A tryptophan, the bulkiest residue of this site, sits at the end of a strand in a WGR domain-containing protein from the Pseudomonas syringae group. That protein is our target, and the binder is a nanobody. Every structure and outcome here is computed, not measured in a laboratory.

Target: MNAPLRFNDALLIAGHAFEPFQCVAWAPQDGNGELSLTVIDRTSNRIGRKQIPSSTYSDKRQLASALEQARAEISNEGYDLEPWTMPA

Starting nanobody: DVQLVESGGGLVQPGGSLRLSCAASGDISNAERVGWYRQAPGKQRELVATIYGGGSIKYADSVKGRFTISRDNAKNTVYLQMNSLRPEDTAVYYCNALLRLSEHVLIEYWGQGTLVTVSS

The two are predicted to dock like this:
């Protein structure tokens, strides 16, 4: 049985999924615990955006799928992401 | 983890003053930026004032000369002194901090907000 990912663990995983670009994360204090991610390039242009509910980011397989989808969207726009796999 | 708690909001007459405080539960002295945003009913959240990590300060044009942002790193607190208040300053005021969590990750923290109502 896999333990649910905590918010901080999910955030650190998500941050590595979009290297070499920076990831800005945010969770509303009174919200439903949703993880909001914005991926930015070196000139601070937004190149990707994803909102991930806690039911998704707390599950490693669902988080991996969400991040892979976001990576594909960014790559399809012509940005070069470093290889990434979901950590064990 | 950092929590931001705003205080100092309230009802004030036009021309009056308020001082908002934002107390942080963790160390924000090395934040990339700290600041204040506001959101009036039916409007988008907008920047009011920001202190950047290098010490530079930016104000929205609508508040220049009337509002002053400051910080006290020893108390982990950010302040907004609001003078010459106008009815259009009525909004929920939010404290914001942008911290670097890792080489590739920034995290943005928001407070719950404090209501400022400027009405005669």
């Amino acid at each position: 049985m896999n333990a649910p990912l905590r918010f901080n663990d999910a955030l650190l995983i998500a941050g590595h999924a979009f290297e070499p670009f920076q990831c800005v994360a945010w969770a509303p204090q009174d919200g439903n615990g949703e993880l909001s991610l914005t991926v930015i390039d070196r000139t601070s242009n937004r190149i990707g955006r994803k909102q991930i509910p806690s039911s998704t980011y707390s599950d490693k397989r669902q988080l991996a799928s969400a991040l892979e989808q976001a990576r594909a969207e960014i790559s399809n726009e012509g940005y070069d992401l470093e290889p990434w796999t979901m950590p064990a | 983890d950092v929590q931001l708690v705003e205080s100092g909001g309230g009802l004030v007459q036009p021309g009056g003053s308020l001082r908002l405080s934002c107390a942080a539960s963790g160390d924000i002295s090395n934040a990339e930026r700290v600041g204040w945003y506001r959101q009036a009913p039916g409007k988008q959240r907008e920047l009011v004032a920001t202190i950047y990590g290098g010490g530079s300060i930016k104000y929205a044009d609508s508040v220049k000369g009337r509002f002053t942002i400051s910080r006290d790193n020893a108390k982990n607190t950010v302040y907004l002194q609001m003078n010459s208040l106008r009815p259009e300053d009525t909004a929920v005021y939010y404290c914001n901090a942008l911290l670097r969590l890792s080489e590739h990750v920034l995290i943005e923290y928001w407070g719950q907000g404090t209501l400022v109502t400027v009405s005669s």

Numbering is sequential along each chain, with no antibody scheme. Below, residues numbered under 40 are the target's, and those from 98 upward are the binder's.

The tryptophan is Trp26, and binder framework residue Trp110 rests against it. The nanobody's CDR3 loop runs alongside the strand, with His104, Leu106 and Glu108 forming backbone hydrogen bonds to Cys23 and Ala25. Leu101, Val105 and Ile107 meet Leu11 on a neighboring helix.

## Step 1: positions 98 and 105

What is the verdict on L98V with V105N? Detrimental, by prediction. Leu98 only grazes Val24, while Val105 lies against Leu11 and Gly15. The variant has no reliable pose. Polar asparagine may suit that nonpolar patch poorly, though either substitution could be responsible.

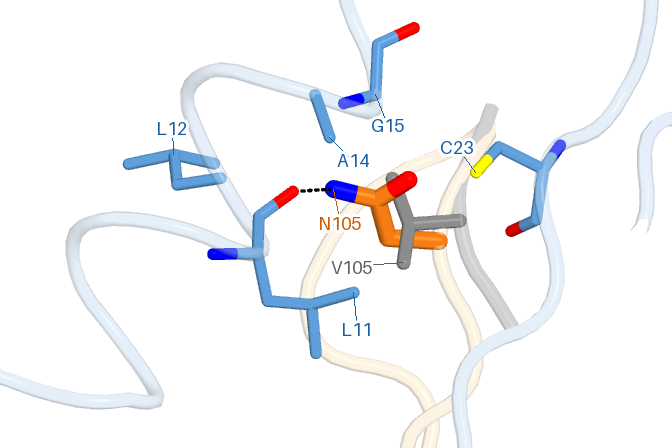
V105N near target Leu11 and Gly15, with the old side chain gray, the new one orange and target residues blue. Only one of the repeated predictions is pictured each time, with dashes for its possible hydrogen bonds; the discussion ignores those that don't recur across predictions.

## Step 2: position 101

Suppose L101W were present: would the binder be poorer? No, it is predicted to be better. Tryptophan keeps leucine's contacts with Leu11 and Leu12 and adds Asn8, so its broad ring probably covers the helix more fully. Elsewhere, His104 gains a hydrogen bond to Glu19, and Glu108 a backbone bond to Ala27. We carry L101W forward.

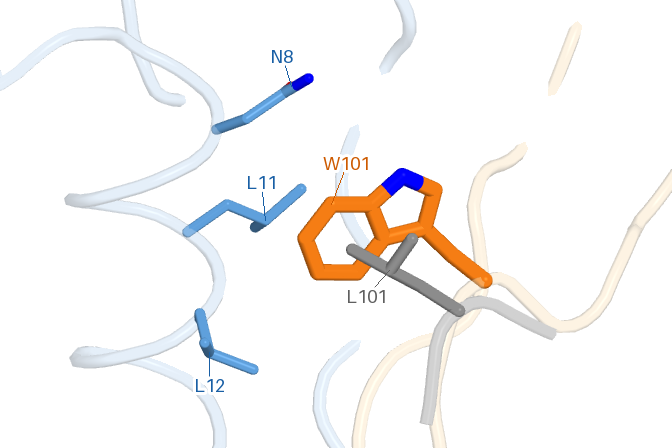
L101W with target Asn8, Leu11 and Leu12.

## Step 3: positions 107 and 109

Up, down or flat: where do I107N and Y109S take binding? Down, in the model. Ile107 contacts Leu11 and Ala27, whereas asparagine just brushes Ala25. Serine loses Tyr109's hold on Ala27, and the hydrogen bonds gained in the previous step disappear. Lost nonpolar contact is a plausible cause.

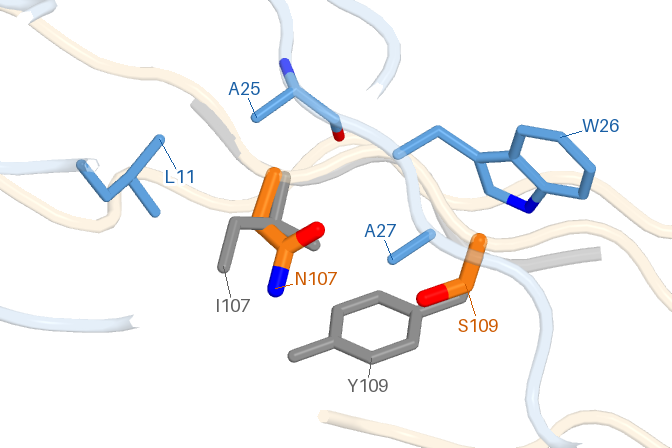
I107N and Y109S with target Leu11, Ala25 and Ala27.

## Step 4: position 105

Is binding tighter, looser or the same with V105P? Much looser, the prediction says. Valine touches Leu11, but with proline no dependable pose emerges. Its ring restricts the backbone and may distort the stretch that pairs with the target strand.

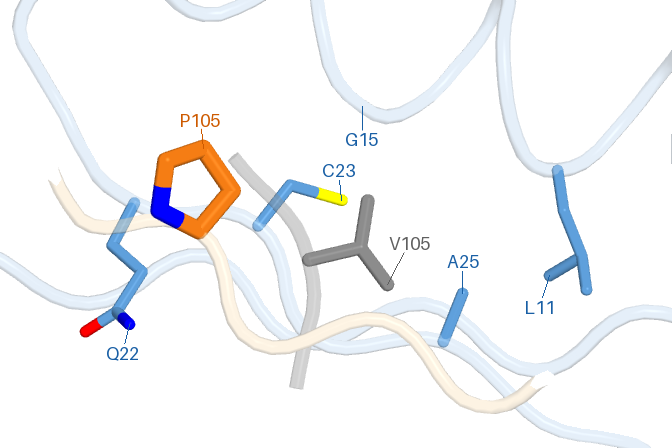
V105P with target Leu11, Gly15 and Cys23.

## Step 5: positions 105 and 106

Which way does binding move with V105Y and L106F? Sharply downward, as computed. Val105 sits against Leu11 and Leu106 bonds to Cys23 and Ala25, but the aromatic pair cannot be placed with confidence. Crowding is possible, though we cannot say by which ring.

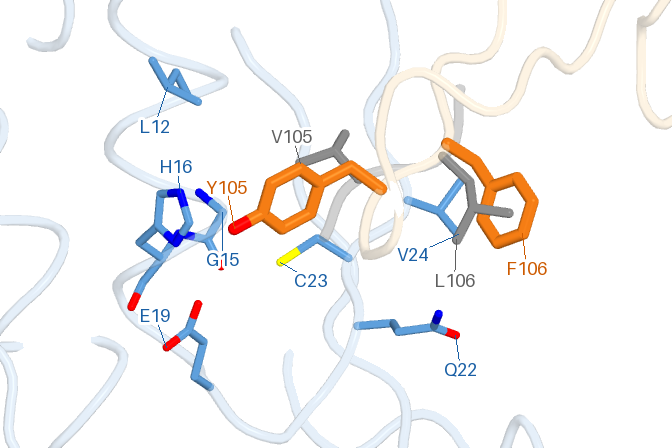
V105Y and L106F with target Gly15, Cys23 and Val24.

## Step 6: positions 101 and 103

Do W101Q and E103H leave affinity intact? No, predicted affinity drops steeply. Trp101 covers the helix, and Glu103's backbone bonds to Gln22. The variant's pose is too uncertain to read, though glutamine offers far less nonpolar surface than tryptophan.

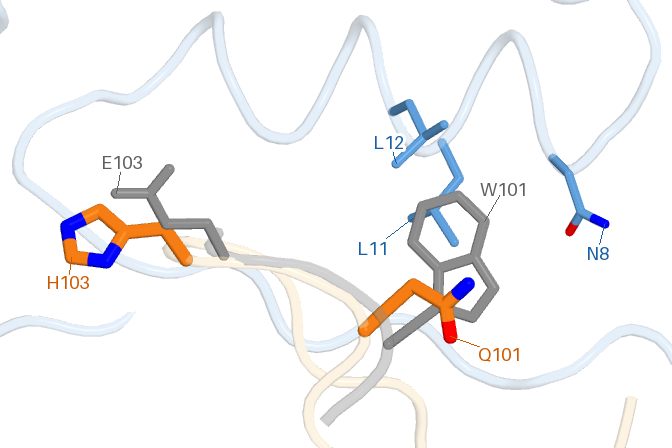
W101Q and E103H with target Asn8, Leu11 and Leu12.

## Step 7: positions 106 and 108

How should we judge L106P with E108G? Strongly detrimental, the model says. Both original residues bond to the target's backbone, and no credible pose survives their replacement. Proline has no amide hydrogen to donate and glycine adds flexibility, so either might undo the strand pairing.

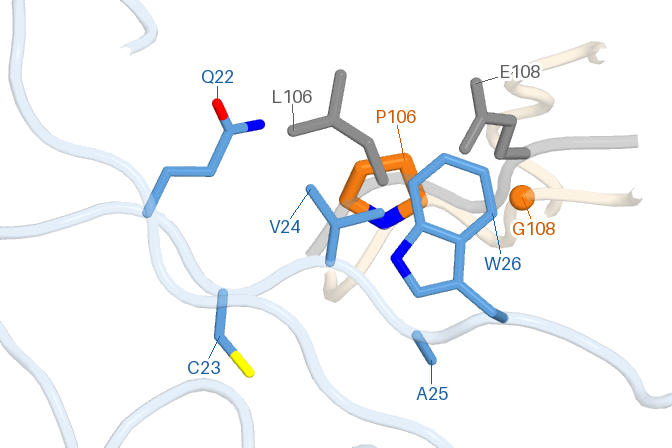
L106P and E108G with target Cys23, Val24 and Ala25.

## Step 8: positions 101 and 104

Would W101T with H104L make a poorer binder? Yes, a far poorer one is expected. Threonine is much smaller than the ring covering the helix, and leucine cannot reproduce His104's side-chain hydrogen bond to Glu19. Without a trustworthy pose, we cannot apportion the loss.

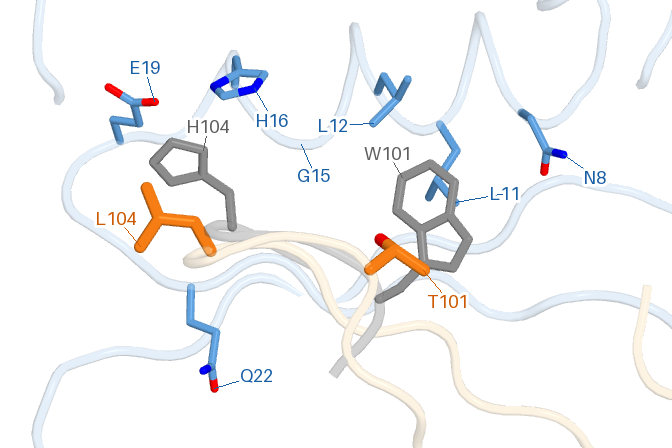
W101T and H104L with target Leu11, Gly15, His16 and Glu19.

## Step 9: positions 104 and 107

Do H104T and I107W send binding up, down or nowhere? Up, by prediction. Thr104 gives up histidine's His16 contact and Glu19 hydrogen bond, but bonds to the backbone of Gly15 and stays paired with Cys23. Trp107 keeps Leu11 and Ala27 while adding Phe7, Ala25, Trp26 and Leu35, apparently filling a nonpolar space between helix and strand. The credit cannot be divided, and both join the best design so far.

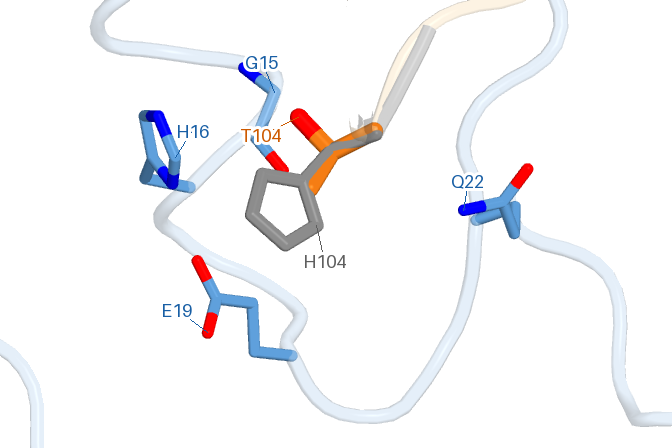
H104T with target Gly15, His16 and Glu19.

## Step 10: positions 101 and 102

Tighter, looser or the same with W101Y and S102G? Far looser, as modelled. Trp101 spans Asn8, Leu11 and Leu12, while Ser102 hardly reaches Leu12. The variant finds no convincing pose. Tyrosine is still aromatic, so perhaps ring shape matters, or perhaps glycine slackens the loop.

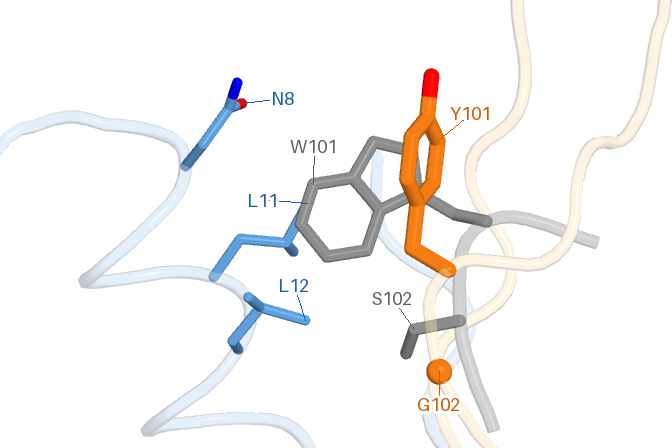
W101Y and S102G with target Asn8, Leu11 and Leu12.

## Step 11: positions 102 and 105

In which direction do S102D and V105L move binding? Downward, in the prediction. Asp102 gains a hydrogen bond to His16, and Leu105 reaches beyond Leu11 to Leu12, Gly15 and Cys23. Yet Trp101 loses Asn8, and the hydrogen bonds from Arg100 to Gln22 and from Thr104 to Gly15 vanish. The new contacts may come at the price of displacing their neighbors.

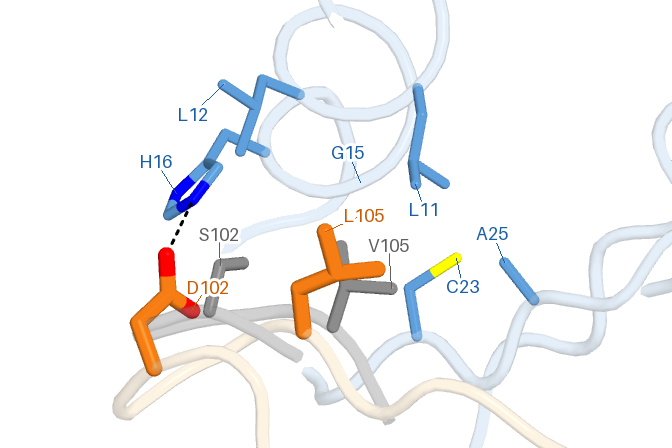
S102D and V105L with target Leu11, Leu12, Gly15 and His16.

## Step 12: positions 103 and 107

Is affinity intact after E103R and W107F? It actually rises, by computation. Arg103 keeps the backbone bond to Gln22 and adds a salt bridge with Glu19, whose charge glutamate would tend to repel. Phe107 lets go of Ala27 and Leu35 but retains Phe7, Leu11, Ala25 and Trp26. The charge reversal is an appealing explanation, though it is not tested alone. Both substitutions are carried forward.

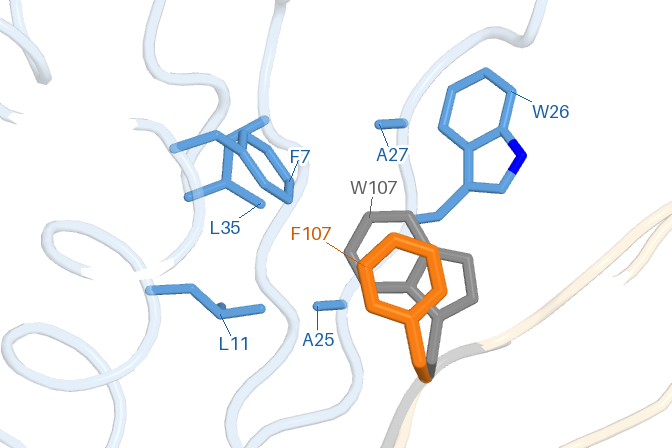
W107F with target Phe7, Leu11, Ala25 and Trp26.

## Step 13: position 105

And the verdict on V105G? Severely detrimental, according to the model. Glycine loses valine's Leu11 contact and only skims Gly15 and Cys23. Arg103's bond to Gln22 also goes. Valine probably both fills space and steadies an extended backbone.

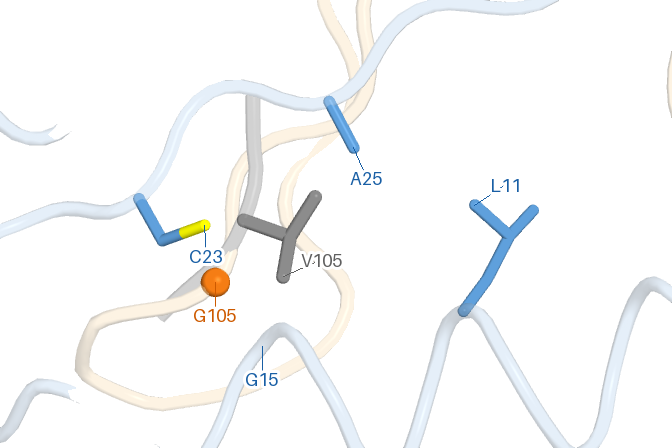
V105G with target Leu11, Gly15 and Cys23.

## Step 14: position 101

Suppose we make W101N: is the binder poorer? Yes, it is predicted to be much poorer. Where tryptophan covers the helix, asparagine scarcely meets Leu12 and His16. Thr104 gains a bond to Glu19, but Arg103's salt bridge and the bonds to Gln22 are lost. The large ring seems to help position the surrounding loop.

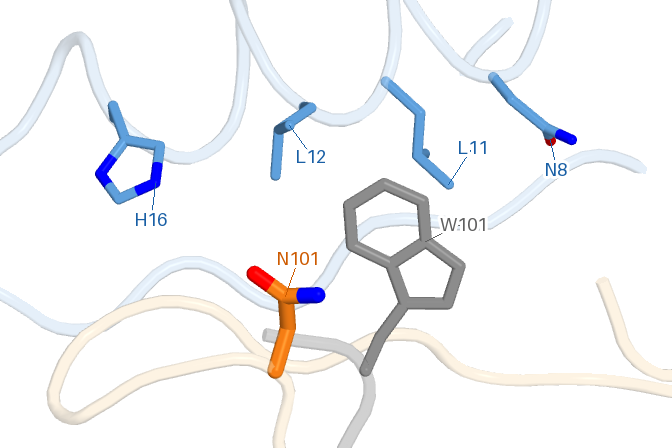
W101N with target Asn8, Leu11, Leu12 and His16.

## Step 15: positions 101 and 103

Up, down or flat for W101F with R103H? Down, as computed. Phenylalanine touches the same helix residues as tryptophan. Histidine keeps the backbone bond to Gln22 but loses the Glu19 salt bridge. That loss may explain the decline, although the smaller ring at 101 could contribute.

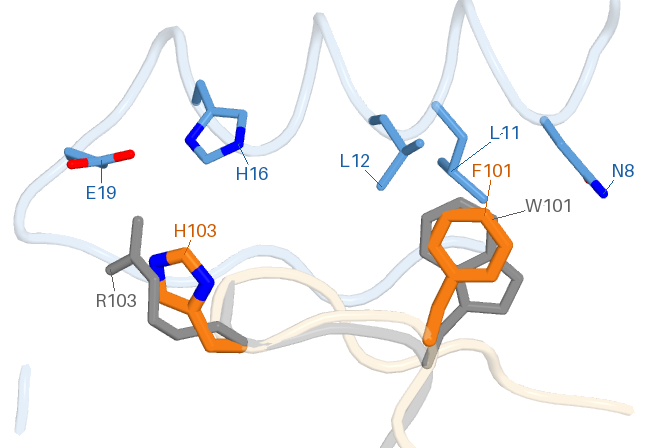
W101F and R103H with target Asn8, Leu11, Leu12 and Glu19.

## Step 16: position 101

Does W101L make binding tighter, looser or the same? Much looser, by prediction. Restoring the starting leucine trades tryptophan's broad coverage for a glancing touch on Leu11. Being hydrophobic appears insufficient here without a large, flat surface.

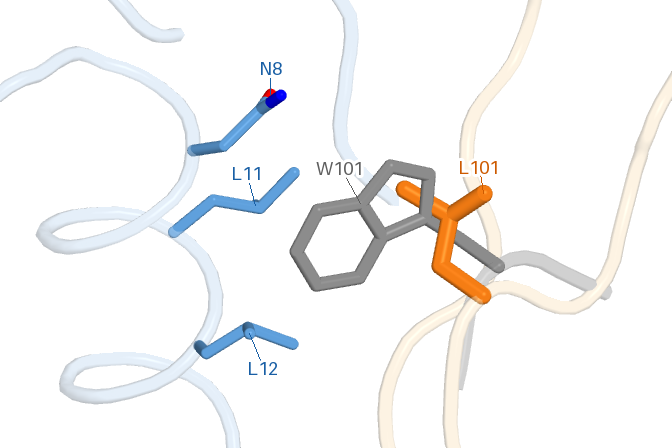
W101L with target Asn8, Leu11 and Leu12.

## Step 17: position 107

Which way does F107V move binding? Steeply downward, in the model. Valine keeps Leu11 but loses Phe7, Ala25 and Trp26, and Trp110 also parts from Trp26. A short side chain presumably cannot bridge helix and strand.

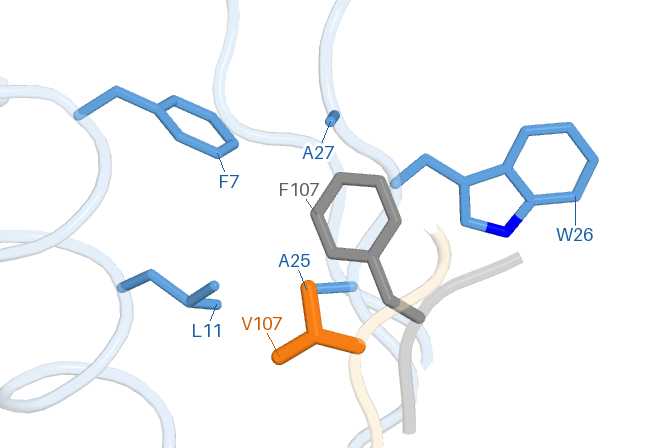
F107V with target Phe7, Leu11, Ala25 and Trp26.

## Step 18: positions 106 and 107

Does affinity survive L106K with F107P? No, it is expected to fall heavily. Leu106 pairs with the strand and rests on Val24, while Phe107 links strand to helix. The variant has no settled pose. Proline removes the aromatic ring and constrains the backbone, while lysine brings charge beside Val24, so either is a suspect.

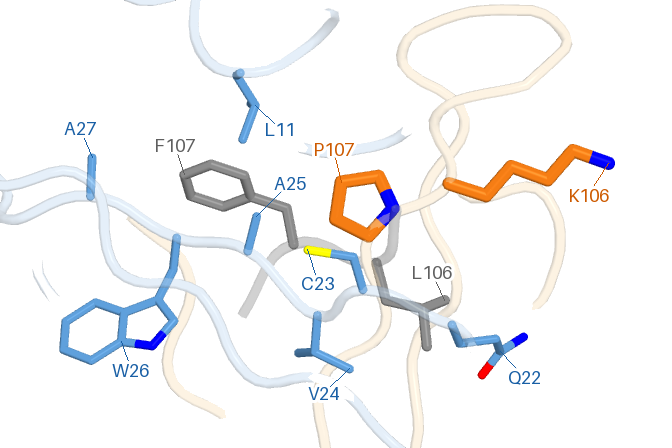
L106K and F107P with target Leu11, Val24, Ala25 and Trp26.

## Step 19: position 106

What is the verdict on L106K alone? Neutral: predicted binding is about the same. Lysine loses the Val24 contact but preserves the backbone bonds to Cys23 and Ala25. The backbone seems to do the main work here, which points to proline as the likelier culprit in the previous step. Leu106 stays.

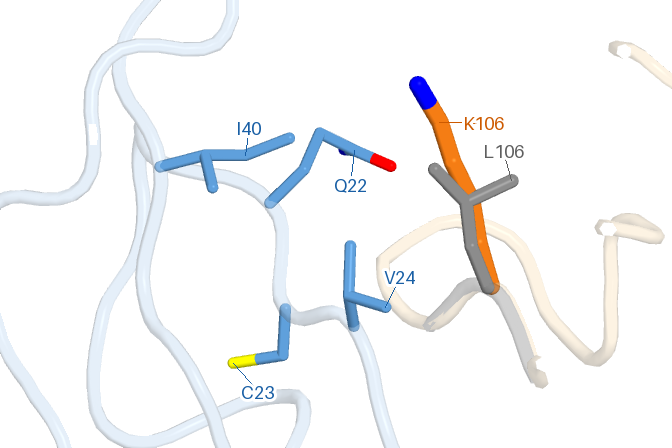
L106K with target Gln22, Cys23 and Val24.

## What this target wants

The best design overall comes from step 12 and carries L101W, E103R, H104T and W107F, the last by way of I107W. Its predicted binding is far better than the starting nanobody's, and its modelled interface is moderately confident.

Best design: DVQLVESGGGLVQPGGSLRLSCAASGDISNAERVGWYRQAPGKQRELVATIYGGGSIKYADSVKGRFTISRDNAKNTVYLQMNSLRPEDTAVYYCNALLRWSRTVLFEYWGQGTLVTVSS

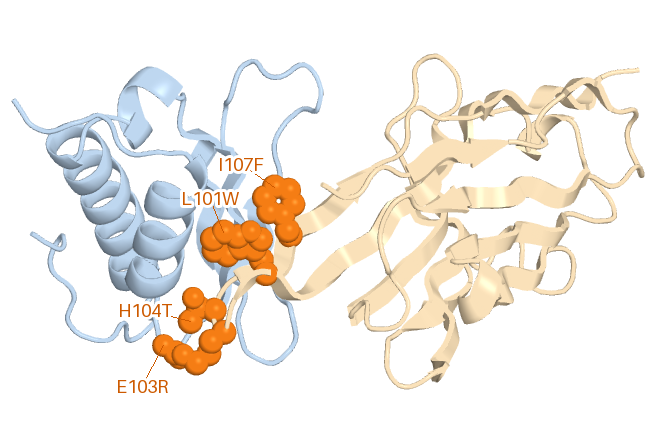
The final complex, with the target pale blue, the binder pale orange and side chains that differ from the start as orange spheres.

The predictions favor a CDR3 that pairs with the target strand at Cys23 and Ala25 through the backbone of positions 104, 106 and 108. They favor tryptophan at 101 over Asn8, Leu11 and Leu12, compact valine at 105 against Leu11, and an aromatic ring at 107 reaching Phe7, Leu11 and Trp26. Arginine at 103 near Glu19 and threonine at 104 near Gly15 also appear suitable, though each arrives with a partner substitution. Position 106 accepts lysine as well as leucine.

They disfavor smaller or polar replacements at 101, short side chains at 107, and glycine or proline within the paired stretch. Extra contacts also look unrewarding when they come with the loss of existing ones.